User: The target is salmolysin from Eubacteriales, possibly just one domain of it, and the binder is an 82-residue minibinder.

Target sequence: MQTQVLCESGRRAAAEGGGIQPPPSSIYDMLQLAQRSMTRRAAGRLAACGITPGEYNILRVLRGREKITPANLSEALGYTSSVVSNYLRQLQEKGVVSRRPLRKDRRQRRVDLTIRGSCLGSEAAAAVREAADEALRGIPTGDLEVLFQCLSCLCSRNQAPT

Starting binder: SSAERFRRTRLYKAILEFLKEMLKRAKASGASEEVLEMIREAIEAAKKAKNLDEQYDALGEVFRDNDDLRNQLADFVVALEQ

This is the structural model for those sequences.
């Protein structure tokens, strides 16, 4: 039904001028429910790695970037500086991250993954991939492609300014 | 003695062999001399380490500014431990 409505109603709505489509508020509600469901599934698998979804989010940003500061993490993840500081302290105690003064501003510290942290990030990424594969099982590939394009559009339009 | 036991482990030997293979591949692909020197430094650090924690700390420091090489090593370690 939803796939049919998207494929057909887009053209039909334009022709009719006030056609049938899911109410935007229903889409908003469903995105929240889907995100919660997928996060809960991922949390179960991440627990086996010894980390929470919040810690995973920190690791995810760090795996592909050099010279990341806590401010960069706050902006990338939408976390307050207090939340980021708490996660970094926990991860540092676990030997996952280390911190070095930033050359330009000694009060700021770059956050680096240790080798153990990089290993944990790799394991966590696999755990999240498995959780996502389970959550999306049974959805046709064409529908997933449409879904990804729609989500990408939403992420681009709502990207916070630097 | 504890260092001698560590250096006889399969994990020590596997990490060292992986780094040597990394150097060989980097040479074959025409990597810059800066990259080649980084990998050589990693090999020496891996040899000197007295235990796994020291080895990981040293390798992390060597690769701190090269995410690609650090992630390649991390992926190998994860595969090896499984």
């Amino acid at each position: 039904m939803q796939t049919q409505v998207l494929c057909e109603s887009g053209r039909r709505a334009a022709a009719e001028g006030g056609g049938i489509q899911p109410p935007p508020s229903s889409i908003y509600d469903m995105l929240q429910l889907a995100q919660r469901s997928m996060t809960r599934r991922a949390a179960g698998r991440l627990a086996a790695c010894g980390i929470t979804p919040g810690e995973y989010n920190i690791l995810r940003v760090l795996r592909g970037r050099e010279k990341i500061t806590p401010a960069n993490l706050s902006e990338a993840l939408g976390y307050t500086s207090s939340v980021v500081s708490n996660y970094l302290r926990q991860l540092q105690e676990k030997g996952v991250v280390s911190r070095r003064p930033l050359r330009k501003d000694r009060r700021q510290r770059r956050v680096d993954l240790t080798i153990r942290g990089s290993c944990l990030g790799s394991e966590a990424a696999a755990a999240v991939r498995e959780a996502a594969d389970e959550a999306l099982r049974g959805i046709p590939t064409g529908d997933l492609e449409v879904l990804f394009q729609c989500l990408s559009c939403l992420c681009s339009r709502n990207q916070a300014p630097t | 003695s504890s260092a001698e036991r560590f250096r006889r482990t399969r994990l020590y030997k596997a990490i060292l062999e992986f780094l040597k293979e990394m150097l060989k591949r980097a040479k074959a692909s025409g990597a810059s001399e800066e990259v080649l020197e980084m990998i050589r430094e990693a090999i020496e650090a891996a040899k000197k380490a007295k235990n796994l924690d020291e080895q990981y700390d040293a390798l992390g420091e060597v690769f701190r500014d090269n995410d690609d090489l650090r992630n390649q090593l991390a992926d190998f370690v994860v595969a090896l431990e499984q």

What is the site like?

Expert: It spans a target helix bearing Ile115, Arg116 and Cys119, strands bearing Arg100 and Arg110, and nearby loops. All structures and binding effects here are computed, not measured.

User: What do Tyr56Thr, Asp67Ala, Ala74Thr and Asp75Asn do to the starting binder?

Expert: They sit in helices 3 and 4. The starting binder has no reliable placement on the target, so its contacts are unknown. The modelled interface deteriorates, and this mutant cannot be placed either.

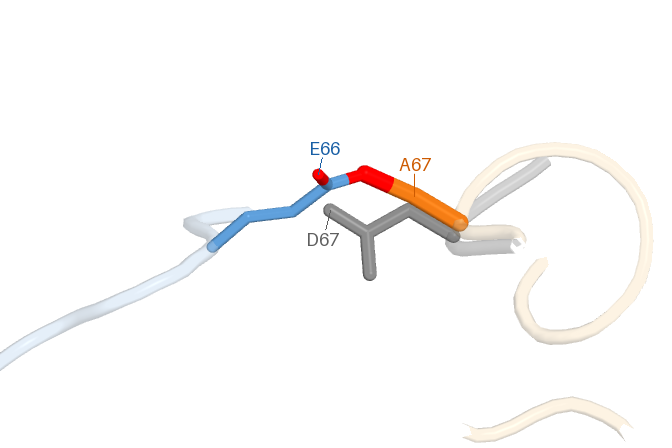
Asp67Ala is overlaid near target Glu66, with the old side chain gray, the new one orange and the target blue. In every panel, a dashed line is a polar contact in that particular model; the discussion ignores those that don't recur across predictions.

User: What about Leu59Gly, Gly60Asp, Arg64Ala and Arg70His?

Expert: These run from helix 3 through a loop into helix 4. Again the modelled interface deteriorates, with no dependable contacts to explain why.

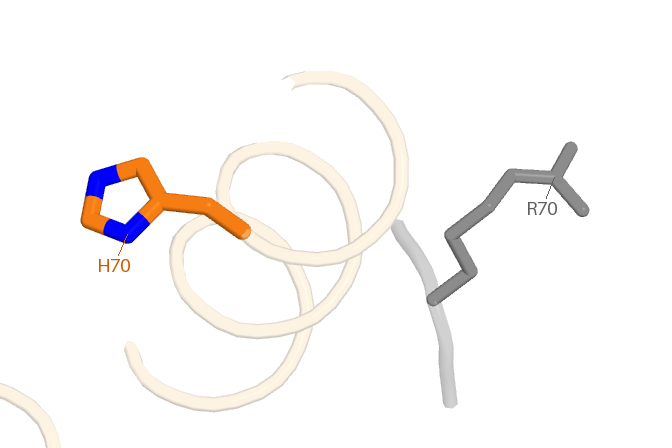
Arg70His is shown in overlay, with no target residue near enough to draw.

User: And Asp53Ala with Asn66His?

Expert: One is in helix 3, the other in the following loop. The modelled interface worsens, and the binder's placement stays uncertain.

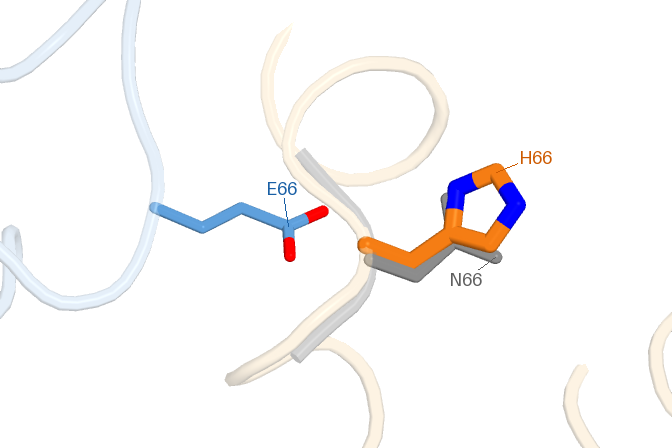
Asn66His appears beside target Glu66.

User: What about just Gly60Asp and Arg70His?

Expert: With these replacements in helices 3 and 4, the modelled interface improves greatly, making this mutant the current lead. Asp60 rests against target Thr114 and Ile115 and hydrogen-bonds to the latter's backbone, while His70 meets target Thr114. A carboxylate accepting a backbone hydrogen bond plausibly anchors the binder, though neither replacement is tested alone. Leu59Gly, Arg64Ala or both apparently cancel this benefit in the second mutant.

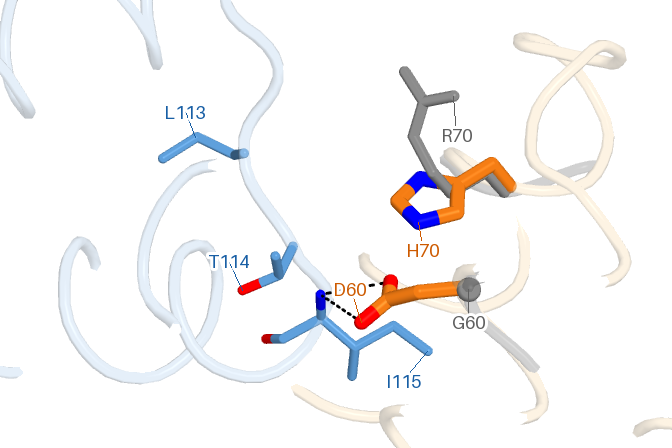
Arg70His and Gly60Asp are overlaid near target Leu113, Thr114 and Ile115.

User: On that lead, what do Tyr12Ala, Lys20Glu, Val77Ala and Glu81Ser do?

Expert: Tyr12 and Lys20, in helix 1, make no lasting contact. In helix 4, Val77 lies against target Ile115 and Cys119, and Glu81 against that cysteine. The modelled interface improves, so all four join the current lead. Ala77 and Ser81 only graze those partners, and binder Asp57 gains a salt bridge to target Arg116. Smaller side chains may let the binder settle differently, but no single replacement can be credited.

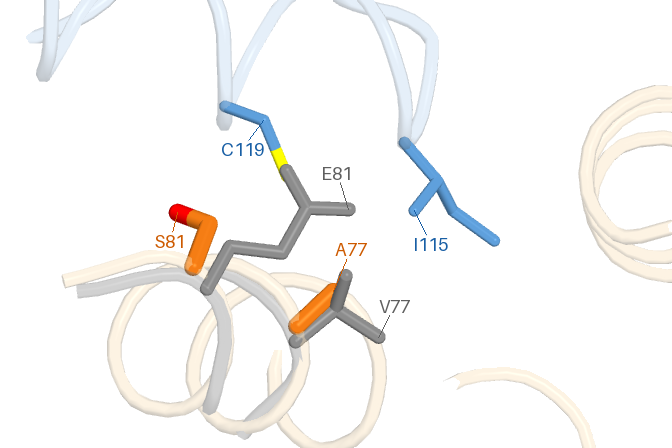
Val77Ala and Glu81Ser appear with target Ile115 and Cys119.

User: How about Asp53Lys, Asp60Glu, His70Phe and Leu73Phe?

Expert: Asp53 pairs with target Arg116, Asp60 holds the backbone of target Ile115, Leu73 leans on that isoleucine, and His70 now just brushes target residues 113 to 115. The modelled interface deteriorates sharply, leaving no reliable placement. Lysine may repel the arginine, and the larger side chains may crowd the site.

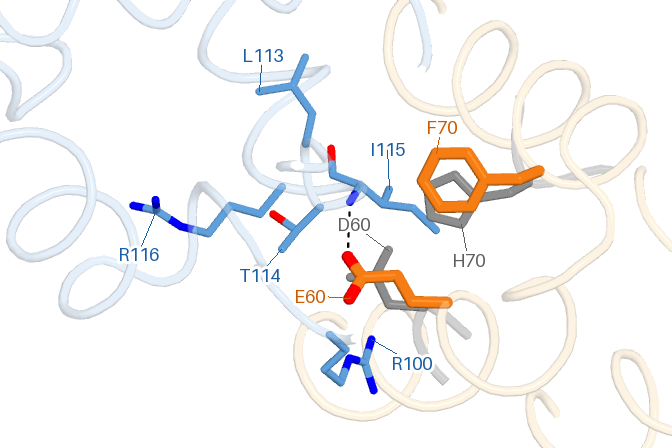
Asp60Glu and His70Phe appear with target Arg100, Thr114, Ile115 and Arg116.

User: And Asp57Glu, Arg64Trp, His70Phe and Gln82Leu?

Expert: Asp57 bridges to target Arg116, and His70 makes only light contact. Loop residue Arg64 lies against target Arg100 despite their like charges, with a backbone hydrogen bond, while terminal Gln82 hydrogen-bonds to target Ser122. A large deterioration of the modelled interface follows, and the pose becomes uncertain. Aromatic bulk may fit poorly, but no contacts confirm that.

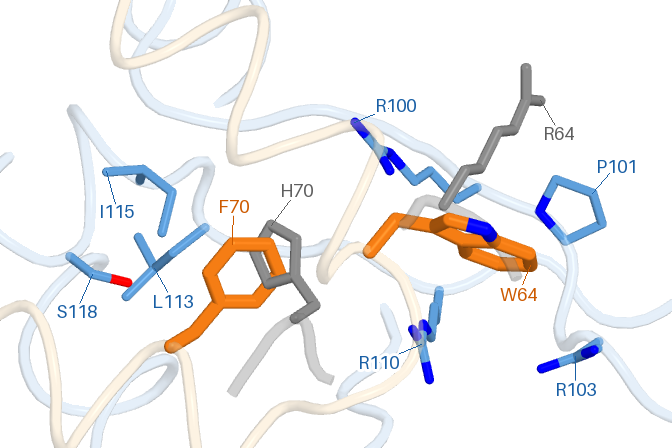
Arg64Trp and His70Phe appear with target Arg100, Arg110, Leu113 and Ile115.

User: What comes of Ala58Val, Arg64Ala, His70Arg and Ser81Glu?

Expert: Ala58 in helix 3 has no stable partner, Arg64 meets target Arg100, His70 skims the target around Thr114, and Ser81 grazes target Cys119. The modelled interface deteriorates greatly. Arg70 gains a salt bridge to target Asp112 and a hydrogen bond to target Leu113's backbone, but sits near target Arg110. Ala64 contacts target Arg100 and Arg110, and Glu81 presses on target Cys119. Repulsion at Arg70 may outweigh the new bonds.

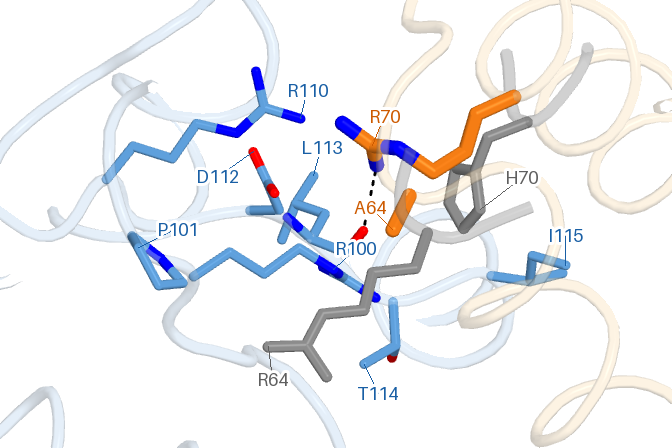
His70Arg and Arg64Ala appear with target Arg100, Arg110, Asp112 and Leu113.

User: What about Glu44Arg with Leu59Gly?

Expert: Glu44 in helix 2 makes no lasting contact, and Leu59 only brushes target Ile115. The modelled interface deteriorates severely, with no trustworthy pose. Glycine may destabilize helix 3, which would also fit the second mutant, although Glu44Arg could contribute.

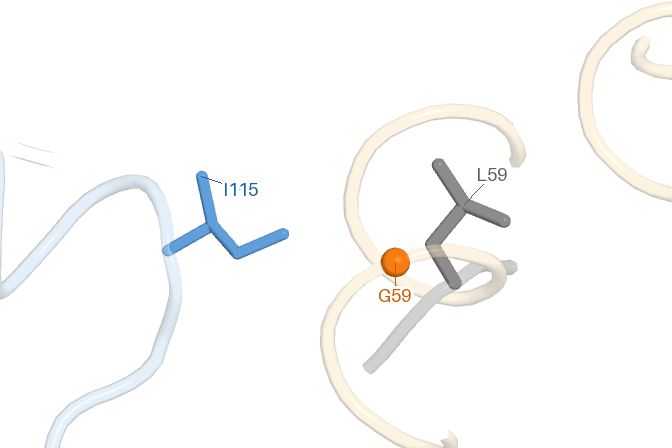
Leu59Gly appears beside target Ile115.

User: How do Asp60Leu, Ala74Gln, Val78Leu and Gln82Met fare?

Expert: Asp60 bonds to target Ile115's backbone, and Gln82 to target Ser122. In helix 4, Ala74 skims target Ser118, and Val78 rests on target Ser118 and Cys119. The modelled interface deteriorates steeply, and the binder shifts. Leu60 meets target Arg100, Leu78 meets target Arg63 and Ser118, and Gln74 and Met82 touch only lightly. Other contacts form, but Asp57 and Leu73 lose theirs. Leucine cannot reproduce aspartate's hydrogen bond, which may explain the slip.

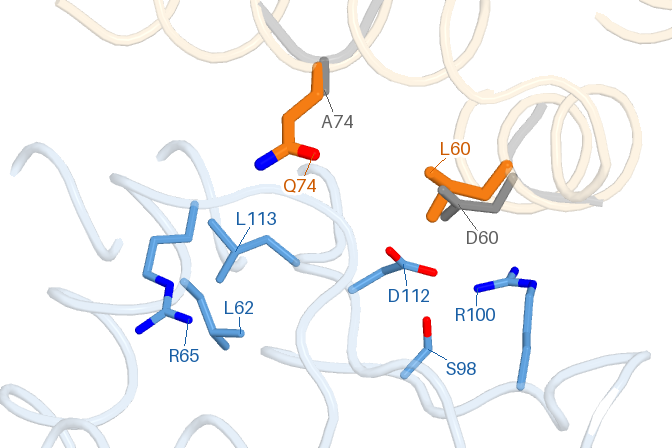
Asp60Leu and Ala74Gln are overlaid near target Leu62, Arg65 and Arg100.

User: And Ala14Lys with Arg64Ala?

Expert: Ala14 in helix 1 has no regular partner, while Arg64 lies on target Arg100. The modelled interface is essentially unchanged, so the current lead stays. Ala64 keeps the backbone hydrogen bond, suggesting the long side chain is dispensable.

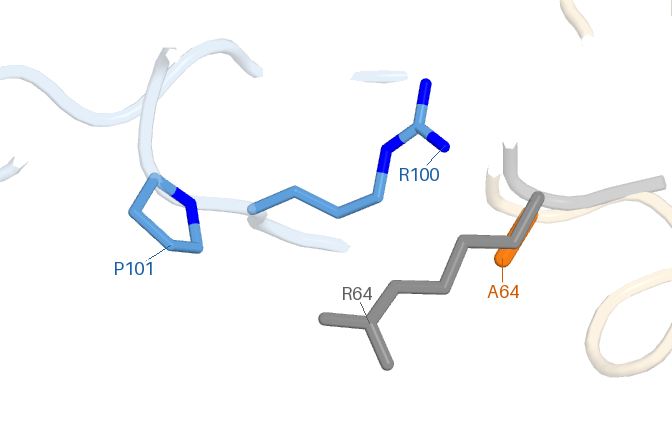
Arg64Ala appears with target Arg100 and Pro101.

User: What about Leu59Glu and Asp67Leu?

Expert: Leu59 grazes target Ile115, and Asp67 forms a salt bridge with target Arg110. The modelled interface deteriorates drastically, and the binder cannot be placed. Losing that bridge, putting a charge beside a hydrophobic residue, or both may be responsible.

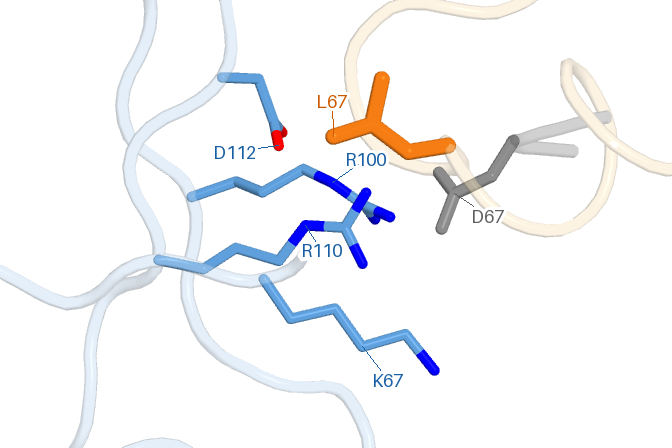
Asp67Leu is overlaid near target Lys67, Arg100, Arg110 and Asp112.

User: And Asp57Glu with Arg64Ala?

Expert: Asp57 pairs with target Arg116, and Arg64 adjoins target Arg100. The modelled interface holds about level. Ala64 still meets its partner, but Glu57 has no lasting contact, so that salt bridge seems optional.

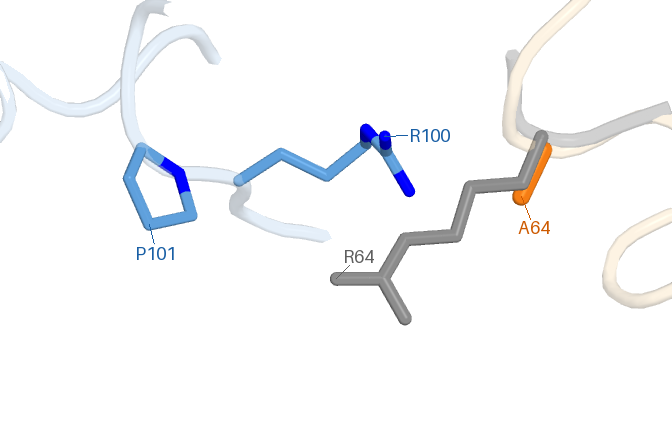
Arg64Ala is drawn beside target Arg100 and Pro101.

User: What do Ala46Gly, Val62Ala, Arg64Ala and Leu73Val do?

Expert: Ala46 and Val62, in helices 2 and 3, lack regular target partners. Arg64 meets target Arg100, and Leu73 target Ile115. Little changes for the modelled interface. Ala64 only brushes its partner, Val73 and Leu59 rest on target Ile115, and Tyr56 reaches target Arg116. Valine probably preserves enough hydrophobic contact.

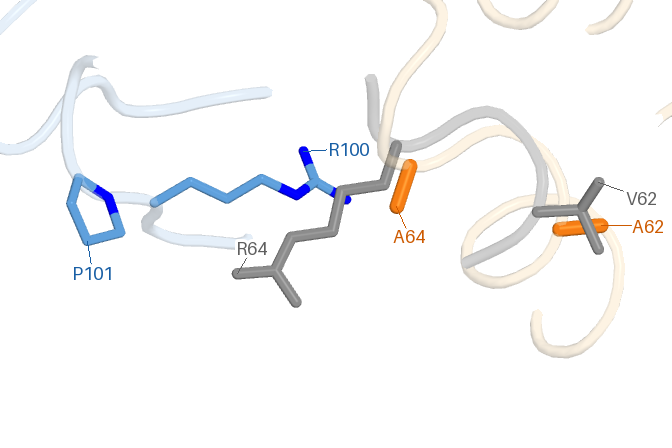
Arg64Ala and Val62Ala appear with target Arg100 and Pro101.

User: And Leu11Ile with Arg64Ala?

Expert: Leu11 in helix 1 makes no persistent target contact, while Arg64 leans on target Arg100. The modelled interface stays much the same, perhaps because Ala64 retains the backbone hydrogen bond.

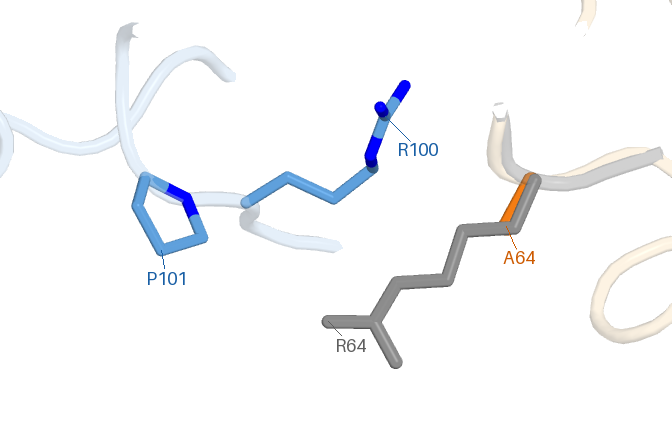
Arg64Ala is shown near target Arg100 and Pro101.

User: Which design is best overall?

Expert: The fifth mutant, carrying Tyr12Ala, Lys20Glu, Gly60Asp, Arg70His, Val77Ala and Glu81Ser. Its interface is confidently modelled and greatly improved over the start.

Final binder: SSAERFRRTRLAKAILEFLEEMLKRAKASGASEEVLEMIREAIEAAKKAKNLDEQYDALDEVFRDNDDLHNQLADFAVALSQ

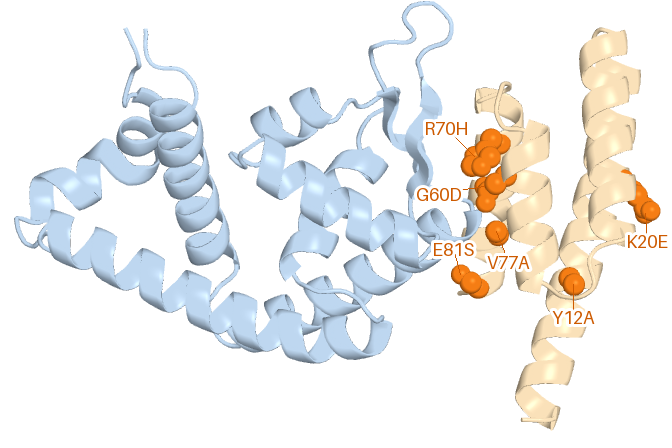
The final complex shows the target pale blue, the binder pale orange and the replaced side chains as orange spheres.

User: What does this target want from a binder?

Expert: The predictions favor aspartate at binder position 60, against target Ile115's backbone, together with histidine at 70. They favor hydrophobic contact from Tyr56 and leucine or valine at 73 on that isoleucine, and from Val78 on target Ser118 and Cys119, with small side chains at 77 and 81. Acidic Asp53 and Asp67 complement target Arg116 and Arg110, and polar Gln82 reaches target Ser122. Asp57's salt bridge and Arg64's side chain look expendable.

They disfavor glycine or glutamate at 59, larger residues at 60, positive charge at 53 or 70, leucine at 67, tryptophan at 64, and phenylalanine at 70 or 73. Each preference is inferred from replacements made in groups.